The target is an Arm DNA-binding domain-containing protein from Bacteroides, possibly just one domain of it: MSKVNFVLLRLKQKKQDMITSVKLMLNKSRILNNGSYPLVFQVIHNRRKKLLYTGYRVKEEVFDELEGKIMNGVSSTFTATEVVKMNRELRKMRNRIDTRIRQLER

The starting binder is an antibody Fv: VH: QVQLQQPGAELVKPGASVKLSCKASGYTFTDYDMHWVKQRPGRGLEWIGRIDPEDGDTAYNEKFKSKATLQVDKPSSTAYMQLSSLTSEDSAVYYCARGGKKSPDEIDYWGQGTTLTVSS VL: QAVVTQESALTTSPGETVTLTCRSSTGAGAAPQLANWVQEKPDHLFTGLIGGTDDRLPGVPARFSGSLIGDKAALTITGGQTEDEAIYFCALLVFGSYVFGGGTKLTVL

Here is the predicted structure of the unmutated complex.
């Protein structure tokens, strides 16, 4: 959470260019048992990349990187109900990141 | 071989600050995060925060953001936690514990803890 | 905000298999995926056992294993021994923070 504060101080310049990039993705630098990867939010600021861990791990075949969500009906590891709940929690986490970013813009 | 050395006890007065130390040995200090954990009798364990010794990056449990400050000294391979404005609620055993940077869910080695007593 | 629930106490016997569980209240039933298990023996001797829910940490006896069972993380001790009498904590990684359970006191009779 504190890393997000740092990113926004530079925005005020004149560019107002750029917006902190936030992306939900697999951290493929770590492979867990059964071939899953930690699921993380990547925050990019001025070419610096920081990872915020969600607490979830998933296999590559069940994560939709383009849509940024866990796919339903693809995994024997998670039930349909579990997938819905996990995606709901991921949306809540993203909203907290976005809210924090907006607060730091003040 | 991996060791995290903590002082056994600290006695301090209410309102004061204390700086608890954790000296690491047996591994490359900057390759792992250092976590801090509070234990009070009957209250289980509370995660306070962690620090990355390489660049000083920190993350805190919201409950402890105004209470604890994490620091490191790379040359001495020592992590520090400063606790401020001490009250009796801060009397506890405080542990440092080593965790992976890319595996923050892997906390493997623990110090034996420092018993902090806040008493007038 | 997150509450992590463990059995308060369990009893087993030498040679038996026992399973301890760990569940997050704020995950809305989603199984905890990045869990850590820690053993506490007298006097405040903590030893990490399991990380990543199922990765046995270095030096931990093979009788300790981690897994997922339903919406819970689980620690299984296969063929428990008298020295396994201890308090076992799970810790769940929740959005960059750890939340510890209340601990399970395991008695080996």
């Amino acid at each position: 959470m504190s890393k997000v504060n740092f990113v926004l101080l530079r925005l005020k310049q004149k560019k107002q260019d750029m917006i902190t990039s936030v992306k939900l993705m697999l951290n493929k630098s770590r492979i867990l048992n059964n071939g899953s990867y930690p699921l993380v939010f990547q925050v990019i600021h001025n070419r610096r990349k920081k990872l915020l861990y969600t607490g979830y791990r998933v296999k590559e075949e069940v994560f939709d990187e383009l849509e940024g969500k866990i796919m339903n009906g693809v995994s024997s590891t998670f039930t349909a109900t579990e997938v819905v709940k996990m995606n709901r929690e991921l949306r809540k986490m993203r909203n907290r990141i976005d809210t924090r970013i907006r607060q730091l813009e003040r | 071989q991996v060791q995290l050395q903590q002082p056994g006890a600290e006695l301090v007065k209410p309102g004061a600050s204390v700086k608890l130390s954790c000296k690491a040995s047996g591994y490359t200090f900057t390759d792992y995060d250092m976590h801090w954990v509070k234990q009070r009798p009957g209250r289980g364990l509370e995660w306070i925060g962690r620090i990355d010794p390489e660049d000083g990056d920190t993350a805190y449990n919201e409950k402890f953001k105004s209470k604890a400050t994490l620091q490191v000294d790379k040359p001495s391979s020592t992590a520090y936690m400063q606790l401020s404005s001490l009250t009796s609620e801060d009397s506890a055993v405080y542990y440092c514990a080593r965790g992976g940077k890319k595996s923050p869910d892997e906390i493997d080695y623990w110090g034996q803890g420092t018993t902090l007593t806040v008493s007038s | 905000q997150a509450v992590v629930t463990q059995e308060s106490a369990l009893t087993t016997s030498p040679g038996e298999t026992v399973t301890l569980t760990c569940r997050s209240s704020t995950g809305a039933g989603a199984a905890p995926q990045l869990a850590n298990w820690v053993q506490e023996k007298p006097d405040h001797l903590f030893t990490g056992l399991i990380g990543g829910t199922d990765d046995r940490l270095p030096g931990v006896p093979a009788r300790f294993s981690g897994s997922l069972i339903g919406d819970k993380a689980a620690l299984t001790i296969t063929g428990g021994q008298t020295e396994d009498e201890a308090i076992y904590f799970c810790a769940l990684l929740v959005f960059g923070s750890y939340v510890f359970g209340g601990g399970t006191k395991l008695t080996v009779l």

Numbering runs sequentially along each chain. The site centres on the target stretch from Lys50 to Arg57, where VL Leu34 and VL Gly96 pair backbone to backbone with Gly55 and Tyr53, respectively. VH Asp105, VH Glu106 and VL Asp55 form salt bridges with Arg30 in a target loop, while VL Phe95 lies against Met93, Arg96 and Ile97 of a target helix.

Structures and outcomes alike are computed rather than measured, with each substitution judged by how the predicted interface scores. Every round modifies the reference, meaning the best design so far.

Round 1 tries VL Gly29Gln + VL Val94Thr and scores below the reference. The glycine, in CDR-L1, only grazes target Glu82 and Lys85, and the CDR-L3 valine has no stable partner. The variant cannot be placed reliably, and such sparse contacts do not explain the loss.

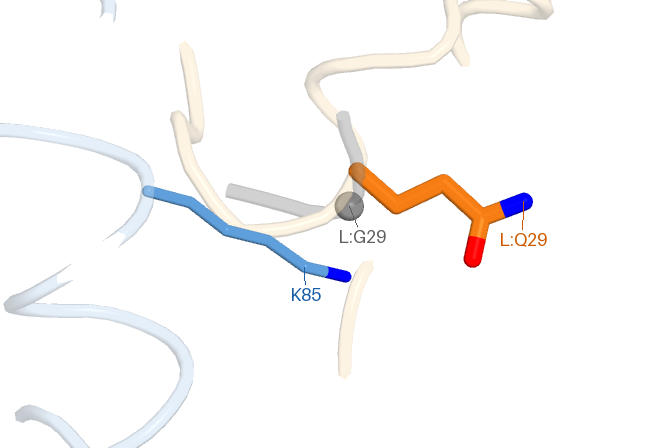
VL Gly29Gln overlaid on the earlier pose near target Lys85, with the old side chain gray, the new one orange and the target blue. Here and below, any dashes link polar atoms that lie close in one sampled model; some don't hold up in repeat predictions, and the text doesn't count them.

In round 2, VL Gly29Glu + VL Phe95Tyr also scores below the reference. The CDR-L3 phenylalanine sits in largely nonpolar surroundings, meeting target Met1 and Phe41 as well as the helix. An added hydroxyl would generally need a hydrogen-bond partner there, but without a trustworthy pose neither substitution can be singled out.

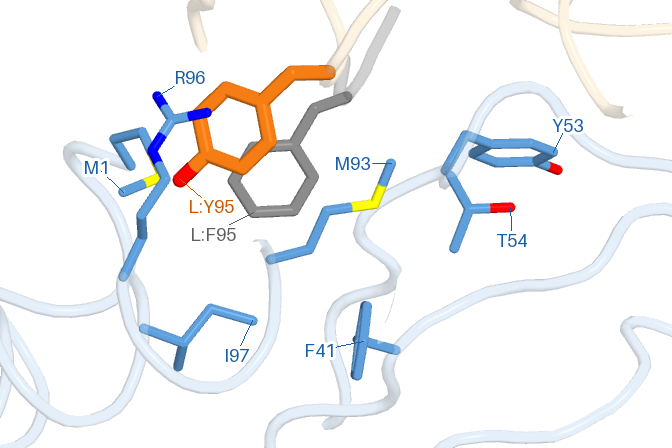
VL Phe95Tyr on the earlier pose, among target Met1, Phe41, Met93, Arg96 and Ile97.

VH Lys102Ser + VH Ser103Trp + VL Gln33Tyr, in round 3, scores below the reference. The original CDR-H3 residues rest against target Ser29 and Arg30, and the CDR-L1 glutamine against Tyr56 and Phe78. Large rings may be hard to accommodate here, although their placement is uncertain.

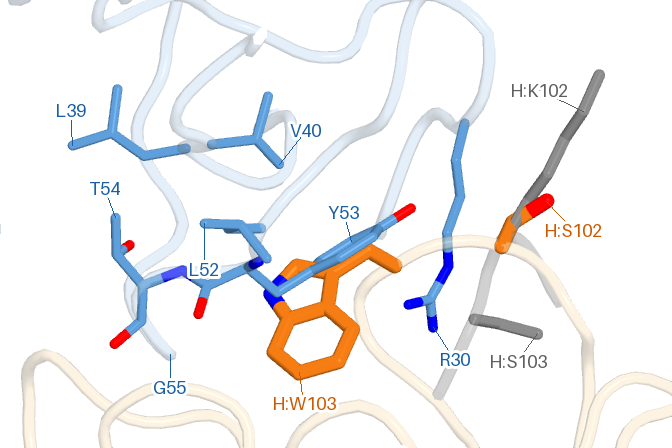
VH Lys102Ser + VH Ser103Trp on the earlier pose, with target Arg30, Leu52 and Tyr53.

Round 4 pairs VL Thr53Ile + VL Leu93Gly, and the score falls below the reference. The CDR-L2 threonine only brushes target Arg57, whereas the CDR-L3 leucine leans on Tyr53. Glycine removes that side chain and loosens the backbone, a plausible cost, though no dependable pose confirms it.

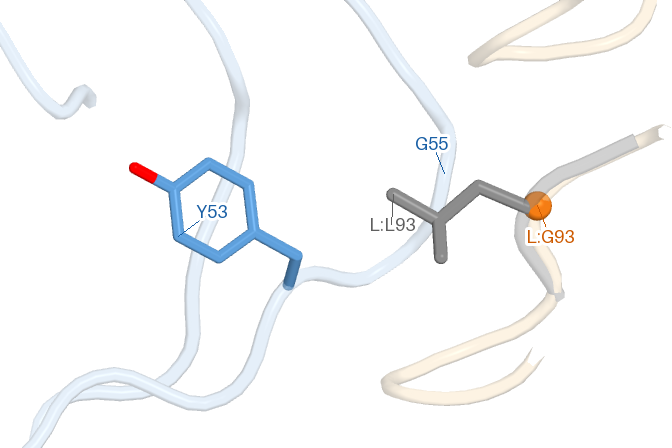
VL Leu93Gly on the earlier pose, beside target Tyr53 and Gly55.

With VL Val94Ile + VL Phe95Tyr, round 5 scores below the reference. Both substitutions enlarge CDR-L3, one where there is no lasting contact and one against the target helix. The complex is too uncertain to show which matters.

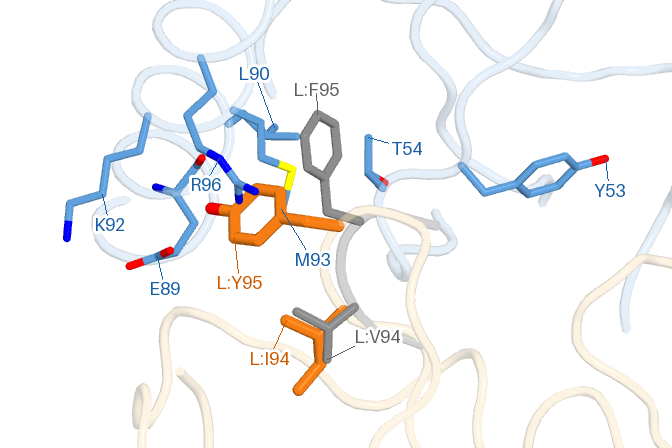
VL Val94Ile + VL Phe95Tyr on the earlier pose, near target Tyr53, Met93 and Arg96.

Round 6 introduces VH Glu106Arg + VL Ala28Ile + VL Gln33His, scores above the reference and replaces it. In CDR-L1, the alanine hardly reached the target, while isoleucine settles against Lys85 and Met86. The histidine keeps the contact with target Tyr56, and neighbouring VL Pro32 now meets that ring too and pairs with the Arg57 backbone. In CDR-H3, however, a salt bridge to target Arg30 becomes a close approach of positive charges. Better seating of CDR-L1 may outweigh that repulsion, but the individual effects are not isolated.

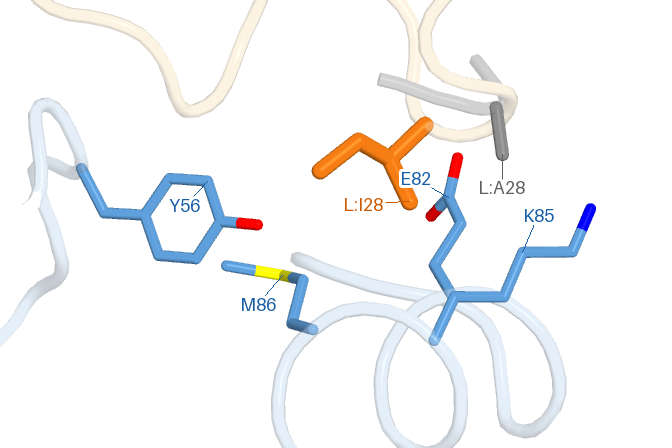
VL Ala28Ile with target Tyr56, Lys85 and Met86, the old binder overlaid on the new pose.

Round 7, VL Ile28Leu + VL Gly51Val + VL Val94Ile, scores far below the new reference. Leucine reshapes the side chain facing target Lys85 and Met86, and valine adds bulk at a framework glycine close to Arg30. The CDR-L3 substitution affects only a glancing contact with target Thr54. Poor fit or backbone strain is possible, but there is no reliable pose to inspect.

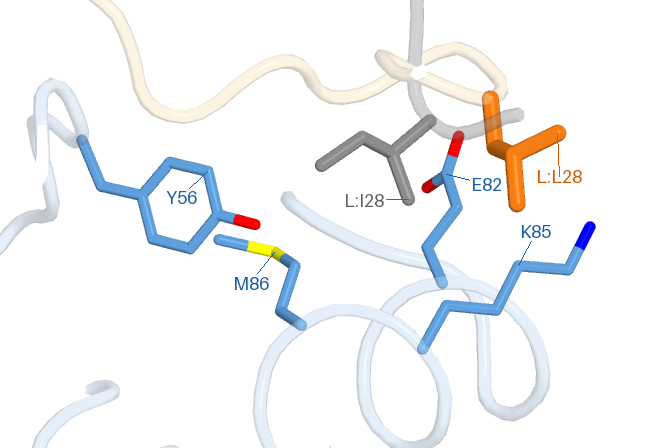
VL Ile28Leu on the earlier pose, facing target Tyr56, Lys85 and Met86.

VL Leu57Met + VL Gly96Glu puts round 8 above the reference, and both are carried forward. The CDR-L2 position has no consistent target contact before or after. In CDR-L3, glutamate retains the backbone pairing with target Tyr53, adds a side-chain hydrogen bond to that residue's backbone and lies against Leu52. That makes it the likelier contributor, though it is not tested alone.

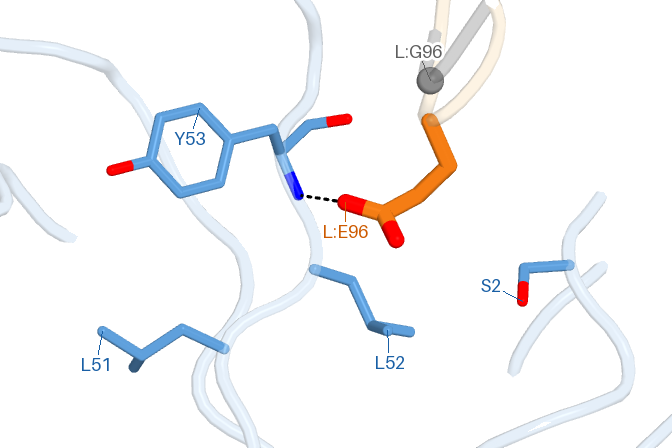
VL Gly96Glu beside target Leu51, Leu52 and Tyr53.

In round 9, VL Gly27Ser + VL Leu93Pro + VL Phe95Ser scores far below the reference. The CDR-L1 glycine is peripheral, but the leucine covers target Tyr53 and Gly55, and the phenylalanine covers Met93, Arg96 and Ile97. No convincing pose emerges. Losing so much nonpolar surface, with proline also constraining CDR-L3, is a likely reason.

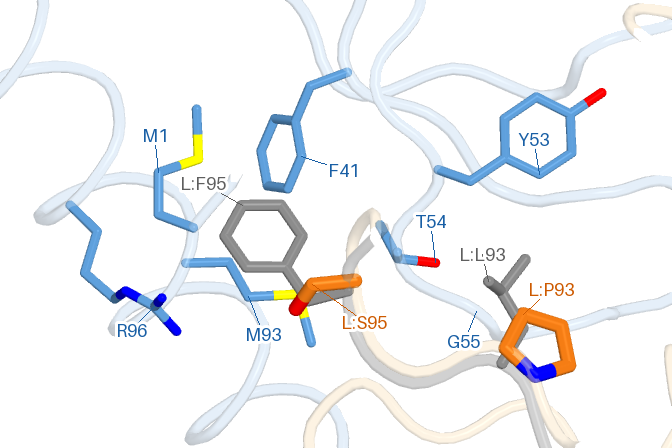
VL Leu93Pro + VL Phe95Ser on the earlier pose, with target Tyr53, Gly55, Met93 and Arg96.

Round 10 tests VH Pro104Leu + VL Thr53Tyr + VL Glu96Phe and lands far below the reference. The new tyrosine still meets target Arg57, but the pose shifts. Where the CDR-H3 proline pressed on target Tyr53 and the glutamate hydrogen-bonded to it, their replacements only skim it, and the Leu52 contact goes. Larger hydrophobic groups apparently do not reproduce that fit along the strand.

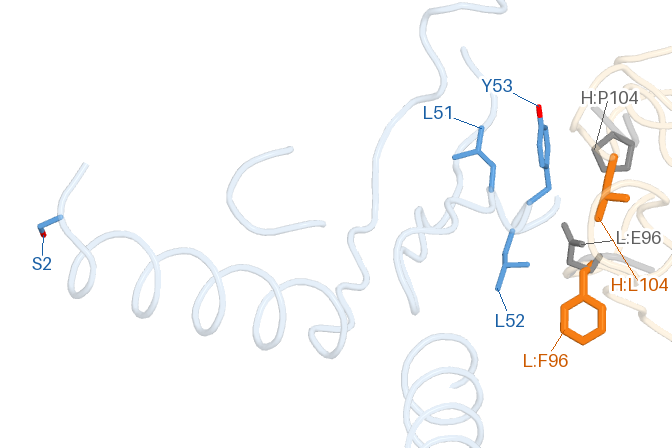
VH Pro104Leu + VL Glu96Phe around target Leu51, Leu52 and Tyr53.

For VH Asp57Gly + VH Arg106Gly + VL Gly52Leu, in round 11, the score is far below the reference. Neither new glycine, in CDR-H2 or CDR-H3, holds a contact, so the like-charge pairing with target Arg30 disappears. The CDR-L2 leucine merely grazes Arg30. As the pose shifts, VL Ile28 leaves target Met86 and VL Pro32 loses Tyr56 and Arg57, which may cost more than any relief of repulsion gains.

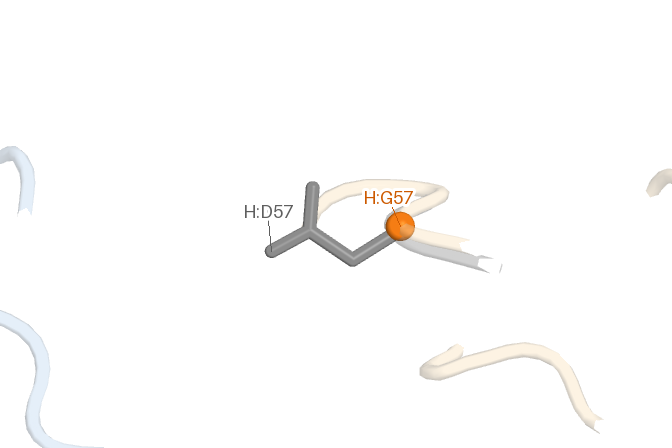
VH Asp57Gly, the old binder overlaid on the new pose, with no target residue near enough to draw.

Round 12 makes VL Pro32Gln + VL Asp54His and scores far below the reference. The CDR-L1 proline nestled among target Tyr56, Phe78 and Met86, and the CDR-L2 aspartate touched Asn33. The Fv now adopts a different pose, with glutamine at target Asn72 and histidine unengaged, suggesting that one or both original residues helped set the orientation.

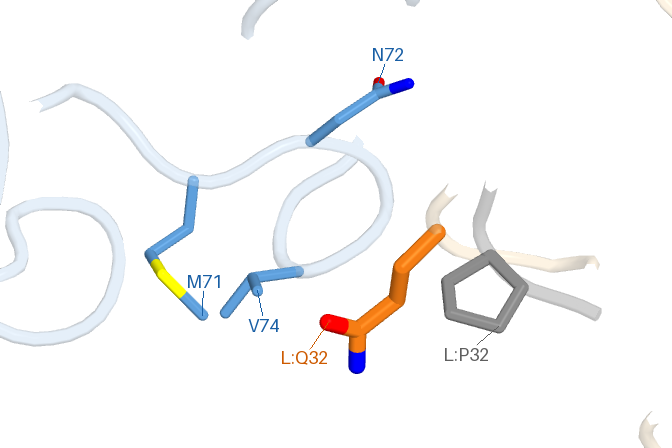
VL Pro32Gln near target Met71, Asn72 and Val74, the old binder overlaid on the new pose.

In round 13, VH Gly99Ala + VL Phe95Tyr scores above the reference and takes its place. The CDR-H3 position stays out of steady contact. Tyrosine keeps the ring against target Met93 and Ile97, adds Leu52 and hydrogen-bonds to the Met93 backbone, while its own backbone pairing moves from target Thr54 to Tyr53. In the shifted pose, VL Ile28 trades target Lys85 and Met86 for Lys92, and VH Asp55 loses its salt bridge to Lys50. The same tyrosine was in the lower-scoring variants of rounds 2 and 5, so any benefit may depend on the alanine or the earlier substitutions, or may have been masked by its partners then.

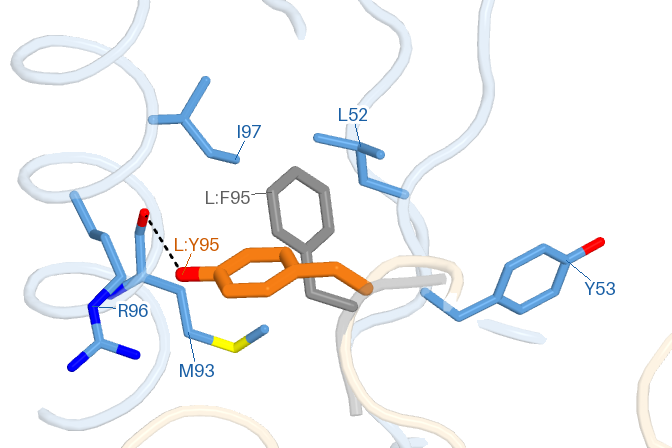
VL Phe95Tyr among target Leu52, Tyr53, Met93 and Ile97, the old binder overlaid on the new pose.

VH Lys102Gln + VL Tyr95Val takes round 14 far below the reference. Valine still touches target Met93 but loses Leu52, Ile97 and the hydroxyl's hydrogen bond. The pose shifts, and the CDR-H3 glutamine meets target Leu51 where lysine met Ser29. New salt bridges from VH Asp52 and VH Asp55 to target Lys50 do not rescue the design, perhaps because the ring matters more.

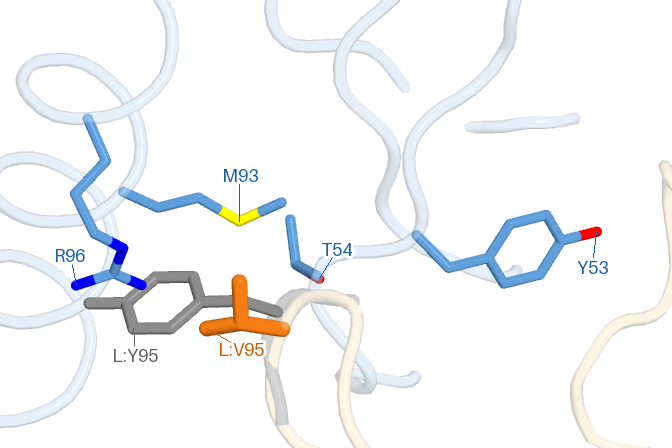
VL Tyr95Val with target Tyr53, Thr54, Met93 and Arg96, the old binder overlaid on the new pose.

Round 15 combines VL Pro32Arg + VL Asp54Pro and scores far below the reference. By now VL Pro32 only brushes target Gly55, whereas VL Asp54 has a backbone hydrogen bond to Asn33 and a salt bridge with Arg57. Neither replacement engages the target, and the pose is different. Proline has neither a charge nor a backbone NH, which could explain the loss at CDR-L2.

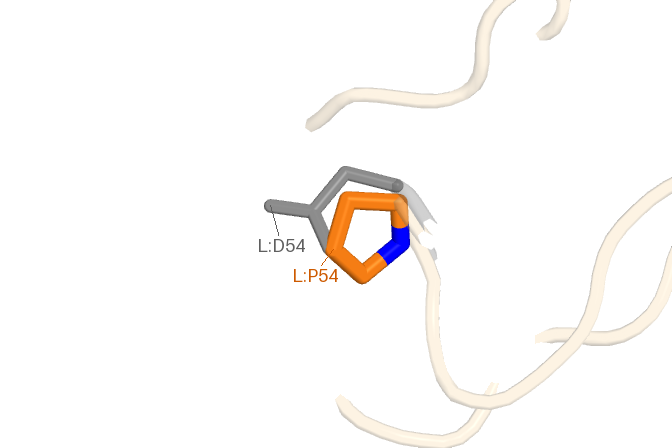
VL Asp54Pro, the old binder overlaid on the new pose, with no target residue in drawing range.

The best design is that of round 13, which scores far above the start and has a confidently predicted interface. It carries VH Gly99Ala + VH Glu106Arg + VL Ala28Ile + VL Gln33His + VL Leu57Met + VL Phe95Tyr + VL Gly96Glu.

Its sequence is: VH: QVQLQQPGAELVKPGASVKLSCKASGYTFTDYDMHWVKQRPGRGLEWIGRIDPEDGDTAYNEKFKSKATLQVDKPSSTAYMQLSSLTSEDSAVYYCARAGKKSPDRIDYWGQGTTLTVSS VL: QAVVTQESALTTSPGETVTLTCRSSTGIGAAPHLANWVQEKPDHLFTGLIGGTDDRMPGVPARFSGSLIGDKAALTITGGQTEDEAIYFCALLVYESYVFGGGTKLTVL

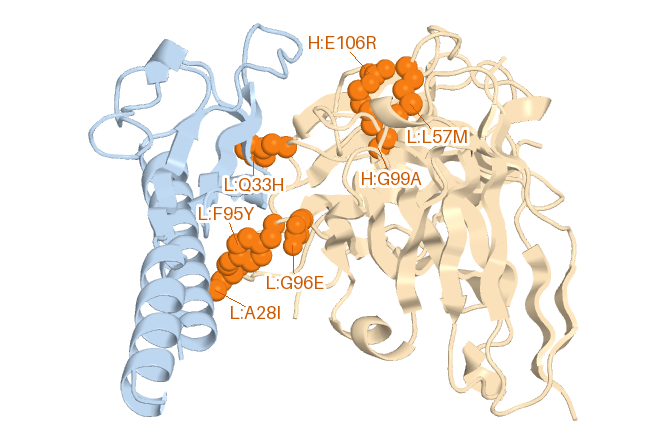
The whole final complex, with the target pale blue, the binder pale orange and side chains that differ from the start as orange spheres.

The predictions favor a binder that pairs its backbone with target Tyr53 and Gly55 and packs closely around them. That means an aromatic ring at VL 95, tyrosine in this background, against target Met93 and Ile97, with VL Leu93 and VH Pro104 on Tyr53. Glutamate at VL 96 suits target Leu52 and, in the best design, forms a salt bridge with Lys50. In CDR-L1, a branched nonpolar residue, VL Ile28, reaches the helix, while VL His33 and VL Leu34 cover target Tyr56.

Around this core, the predictions mostly favor acids facing the target's basic residues: VH Asp57 at Arg48 and Lys50, VH Asp105 and VL Asp55 at Arg30, and VL Asp54 at Arg57. Some like charge is tolerated, as VH Arg106 shows. Although every substitution was tested in company, the results argue against shrinking VL 93 or VL 95, adding bulk at VL Gly51 or VL Gly52, and replacing VL Pro32 and VL Asp54 together.